# Side-chain swaps in a minibinder for a DUF3168 domain-containing protein

The target was a DUF3168 domain-containing protein from a Rhodobiaceae bacterium.

Target sequence: MIADSLDKTQSAYAGQLLADSALTTALGGARVYDAVPHSQSFPYVVLGSGVARDWSGQGTPGSELTLAFDVYSRSHGRSEVAQLAGLVSDALTASDPSVSGYRVVLAEVTRIETDRLKDAKTYRARITLRVLVEPA

Starting minibinder: EPDFKKMSEDEIRDYALQNGVSEANADEIARLASPEVRDYKALVRHIEASGSPAAFAVGREILRQR

Predicted complex (target, then binder):
Amino acid sequence: MIADSLDKTQSAYAGQLLADSALTTALGGARVYDAVPHSQSFPYVVLGSGVARDWSGQGTPGSELTLAFDVYSRSHGRSEVAQLAGLVSDALTASDPSVSGYRVVLAEVTRIETDRLKDAKTYRARITLRVLVEPA
Amino acid sequence: EPDFKKMSEDEIRDYALQNGVSEANADEIARLASPEVRDYKALVRHIEASGSPAAFAVGREILRQR
């Protein structure tokens, strides 16, 4: 059930980002996407990669999920993408979401990585969330 | 069922020992889960590194109630 927990948990955290008023206000709307719309205006958040690994103890099933969230910004300098990265990080860890069939054991932002892309105008922040889940 | 959030460090330690956790792992689990510390990230790291199925299981019970 590793693939099922990955999909449901990623969807739950996407919903948590969309429900966060500080983040959606700073984005200028509900700009959290799985697939980015054509000609989408900056800034926005994209659901990144998801990796699931076994996190079972003897007789205690569980999964470790590594979820990426990418923020894109075209403001003058790095301040907007840094602010948005902080808001994404705060929203991801504000509470444990309900995930049907699973219990979130722990969620932790383990990495925040910022880049200036090759066009010299776009800034990206990647926020990596480690989520430990078990069957409910 | 234990209510770990209401238990003292000593009570958590005794529970872990009763459930087959070694003295060293029970001490560290109890310290990290105690009311004075409550460092659940460190608790996860400890049980992952312990190599002890008993420590892993007890740590998971504590984490369910956090």

Every structure and outcome here came from computational prediction, and binding was never measured.

1. The first candidate, L63V with R64G, was predicted to destabilize the complex. In the binder's fourth helix, L63 had rested against target V105, while R64 had formed a salt bridge with target E134 and lain against the like-charged R103. The shorter side chains probably gave up these contacts, and no reliable pose emerged. The starting design remained the incumbent.

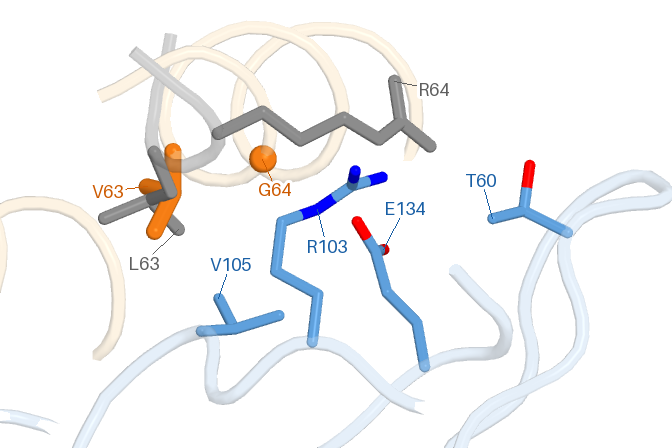
R64G and L63V near target T60, R103, V105 and E134, with old side chains gray, new ones orange and target residues blue. Here and below, any dashes link polar atoms that lie close in one sampled model; the description keeps to bonds found in a majority of the models.

2. With F56M and R60F, computed binding went down sharply. Also in helix 4, F56 had covered target W55, S56 and G57. R60 had hydrogen-bonded to the backbone of target W55 and P61 and paired with E134. Phenylalanine can make neither kind of bond, a plausible reason why the binder could not be placed with confidence.

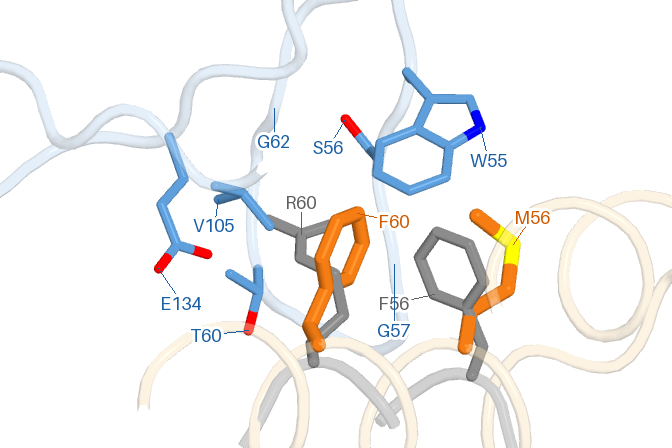
R60F and F56M beside target W55, S56, G57, T60 and E134.

3. E48Y together with F56P was predicted to be strongly deleterious. From helix 3, E48 had made a hydrogen bond to target W55 and a salt bridge to R130. Tyrosine lacks the charge for that bridge, and proline tends to disrupt helices, so either could explain the uncertain docking.

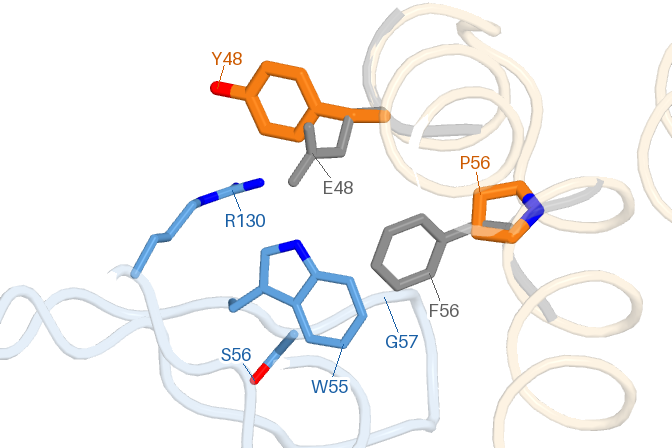
E48Y and F56P, overlaid on the earlier design's pose, with target W55, S56, G57 and R130.

4. Predicted binding was greatly reduced by F56Y and R64N, and no dependable pose remained. Tyrosine added a hydroxyl to the ring that had lain on the target's W55 loop, while asparagine removed the charge that had paired with target E134. Their separate costs were unknown.

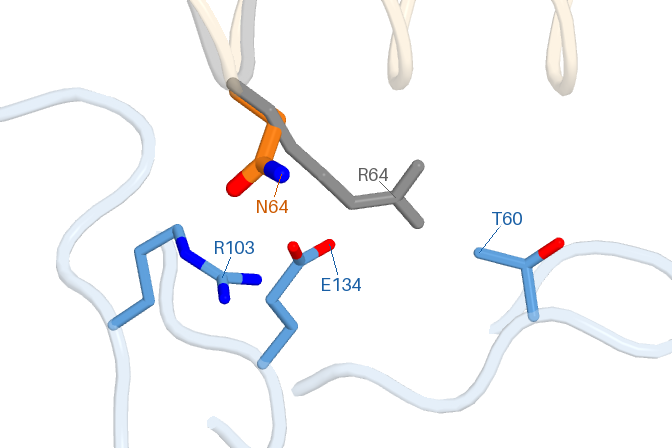
R64N, overlaid on the earlier design's pose, with target T60, R103 and E134.

5. A54K and R64H were predicted to stabilize the complex, and this candidate became the incumbent. Binder position 54, in helix 4, had no lasting target contact before or after. H64 packed against target E134 and hydrogen-bonded to it, while its backbone bonded to target R103. Histidine, usually neutral, may have eased repulsion from R103 while still engaging E134, though its effect was not isolated. The gain came despite binder K41 and R66 losing their packing on target E108 and L106, respectively.

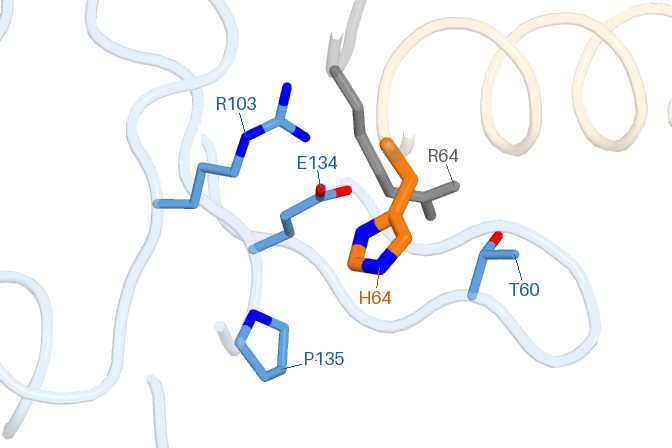
R64H among target T60, R103, E134 and P135.

6. Combining E48W and L63D sent computed binding far down. Tryptophan put a bulky, uncharged ring where the binder had paired with target R130, and aspartate brought charge to the nonpolar contact with target V105. Both were plausible mismatches, although no trustworthy pose was available to check.

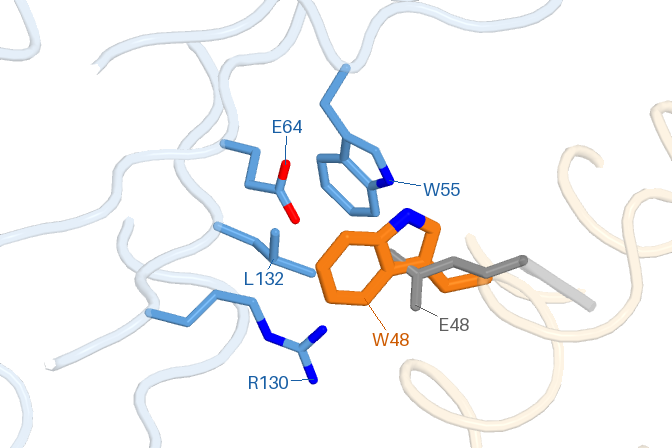
E48W near target W55, E64, R130 and L132.

7. E48Q and H64K were predicted to destabilize the complex severely, leaving the binder's placement unresolved. Glutamine kept the shape of E48 but not its charge attraction to target R130. Lysine returned a positive charge to the neighborhood of target R103 and may have fitted E134 less well than the histidine ring.

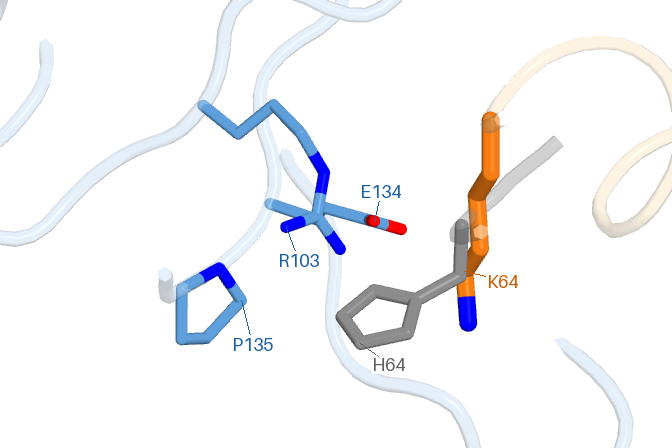
H64K beside target R103, E134 and P135.

8. Pairing E48Q with H64G also reduced predicted binding greatly, with no convincing pose. Glycine offered no side chain to target E134 and may have loosened helix 4. Two large losses sharing E48Q suggested that the salt bridge to target R130 mattered, but both candidates had also given up H64.

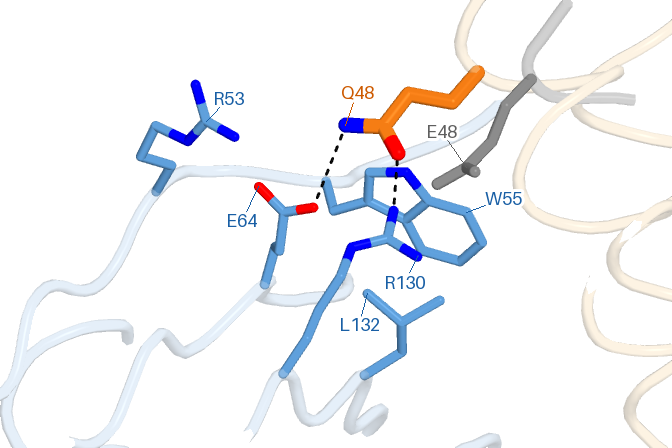
E48Q with target R53, W55, E64, R130 and L132.

9. The swaps Y40W and F56E were predicted to be highly deleterious. Y40, in helix 3, had made no persistent target contact, whereas F56 had laid a broad nonpolar face on target W55, S56 and G57. Glutamate seemed a poor substitute there, though the docking was uncertain and tryptophan might also have disturbed the binder's fold.

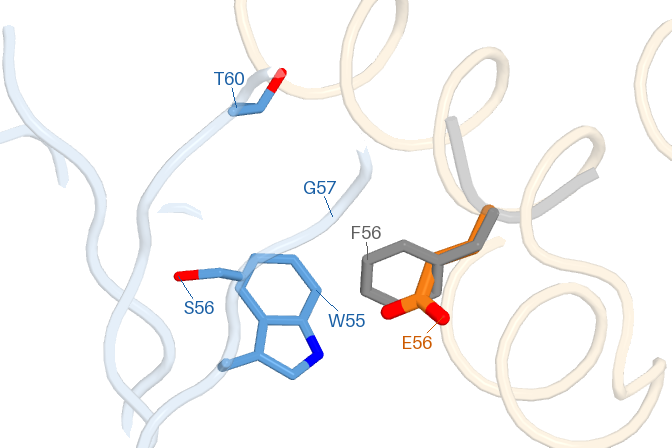
F56E beside target W55, S56, G57 and T60.

10. Computed binding fell steeply with V44I and E48D. V44, in helix 3, had nestled against target L106 and L132. Isoleucine may have crowded that patch, while aspartate may have been too short to reach target W55 and R130. Although both swaps were chemically conservative, no reliable arrangement was found.

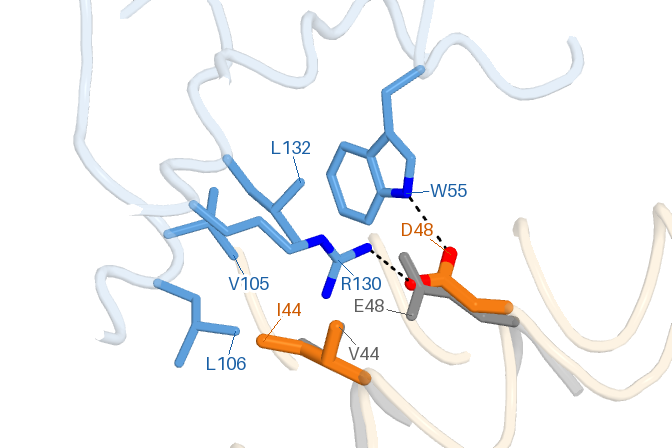
V44I and E48D near target W55, V105, L106, R130 and L132.

11. For R45Y with R60I, predicted binding was much reduced. Each swap removed the binder's half of a salt bridge: R45, in helix 3, had paired with target E108, and R60 with E134. Isoleucine also could not replace the incumbent's hydrogen bonds to the backbone of target W55, T60 and P61, which may explain the lack of a clear pose.

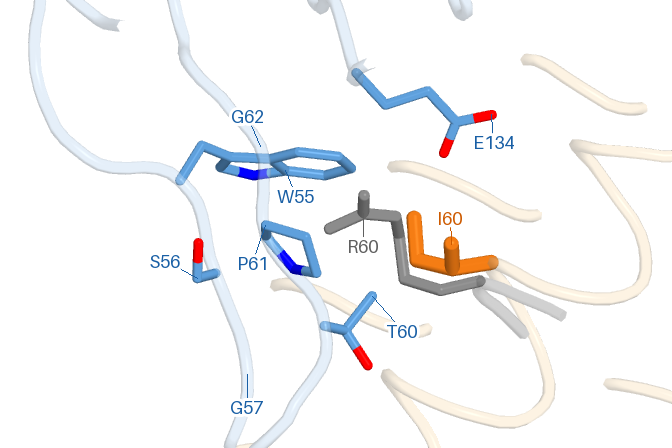
R60I among target W55, S56, G57, T60, P61, G62 and E134.

12. F56D and L63V were predicted to destabilize the complex. D56 only grazed target G57, and V63 only brushed target R103 and V105. Binder R60 gained a hydrogen bond to the backbone of target S56 but lost those to T60 and P61, along with its E134 salt bridge. New packing by binder V44 on target W55 and binder A57 on target Q58 did not compensate. The smaller side chains apparently let the interface shift.

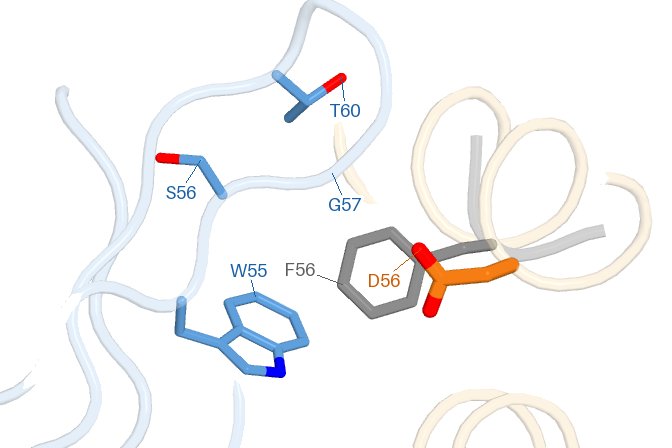
F56D near target W55, S56, G57 and T60.

13. L63D with H64E brought a large drop in computed binding, and the docking became indeterminate. Aspartate replaced the leucine that had lain on target V105, and glutamate replaced the histidine bonded to target E134. Repulsion from E134 and lost nonpolar packing may have outweighed any attraction to target R103.

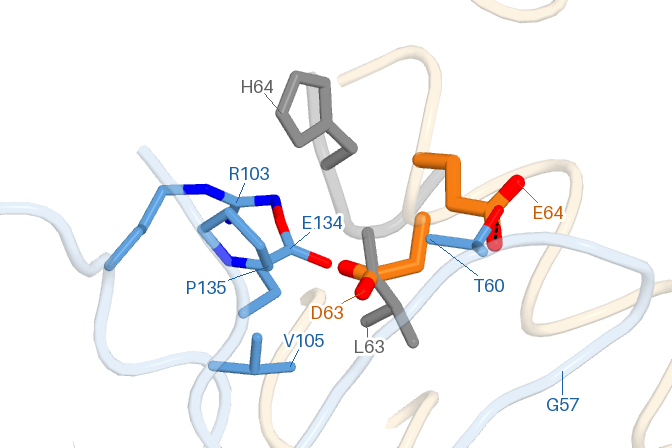
H64E and L63D near target R103, V105, E134 and P135.

14. K41L and F56Q were predicted to be markedly deleterious. K41, in helix 3, had leaned on target L106, a contact that leucine might in principle have suited. Glutamine, however, removed the aromatic face from the target's W55 loop. With both swaps present and no credible pose, neither could be singled out.

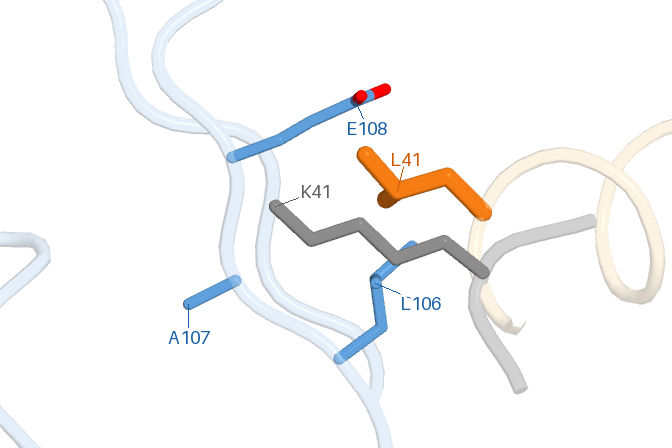
K41L beside target L106, A107 and E108.

15. Predicted binding was improved by A57S and R66K, which joined A54K and R64H in a new incumbent. S57, in helix 4, lightly touched target Q58, where alanine had made no regular contact. At the binder's C-terminus, K66 kept arginine's salt bridge to target D96 and hydrogen bond to the V105 backbone. It added packing on V105 and a bond from its own backbone to target R103, despite their like charges. Binder K41 also regained its packing on target E108. The slimmer lysine may have fitted more closely, but serine could have contributed.

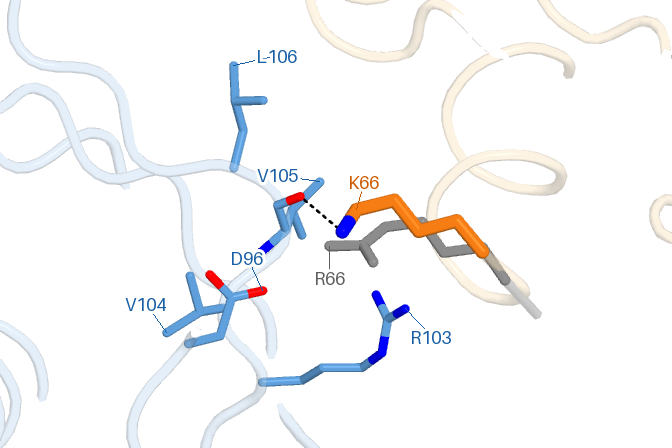
R66K with target D96, R103, V104, V105 and L106.

16. With R60K and L63V, computed binding went down heavily and no firm pose survived. Lysine preserved the charge, but probably could not match arginine's branched tip in bonding to the backbone of target W55, T60 and P61 while also reaching E134. Valine again shortened the side chain facing target V105.

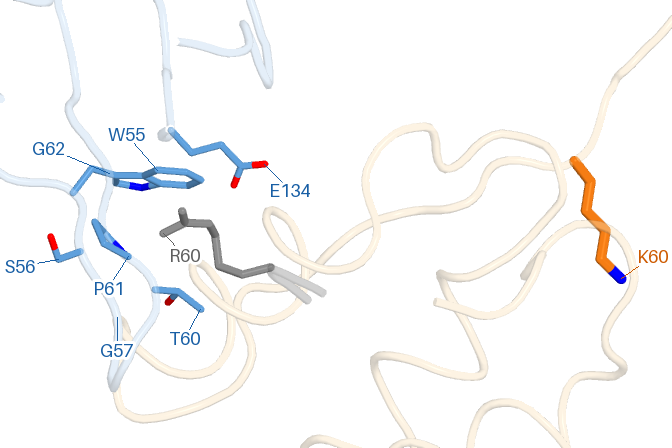
R60K, overlaid on the earlier design's pose, with target W55, T60, P61 and E134.

17. E1S and V37N were predicted to be beneficial and were kept. Both lay in binder loop regions and had no sustained target contact before or after, so the contacts did not explain the gain.

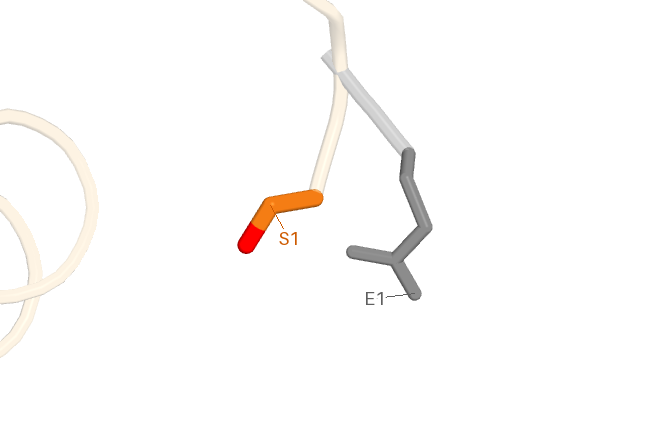
E1S, with no target residue near enough to be drawn.

The last incumbent was the best design overall, carrying E1S, V37N, A54K, A57S, R64H and R66K. Its predicted binding was greatly improved over the start, and its interface was modelled with confidence.

Final minibinder: SPDFKKMSEDEIRDYALQNGVSEANADEIARLASPENRDYKALVRHIEASGSPKAFSVGREILHQK

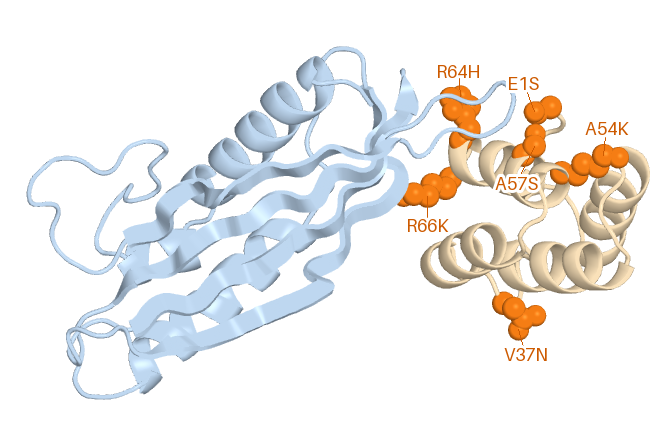
The whole final complex, with the target pale blue, the binder pale orange and side chains that differ from the start as orange spheres.

The predictions favored a binder whose interface was carried by helices 3 and 4 and the C-terminus, although paired swaps left each position's preference an inference. Helix 3 offered a compact nonpolar V44 to target L106 and L132, a long K41 to L106 and E108, a positive R45 to E108, and a full-length acidic E48 to W55 and R130. In helix 4, the favored side chains were phenylalanine at 56 against the target's W55 loop, arginine at 60 for that loop's backbone and E134, leucine at 63 on V105, and histidine at 64 between R103 and E134. Lysine at binder position 66 suited target D96 and V105.

The predictions argued against neutralizing or shortening binder E48, replacing F56 or R60 even with close relatives, shrinking L63, and putting acidic residues at 63 and 64. The gains all came with the binder's central contact residues intact and the changes confined to the edge of the interface or beyond it.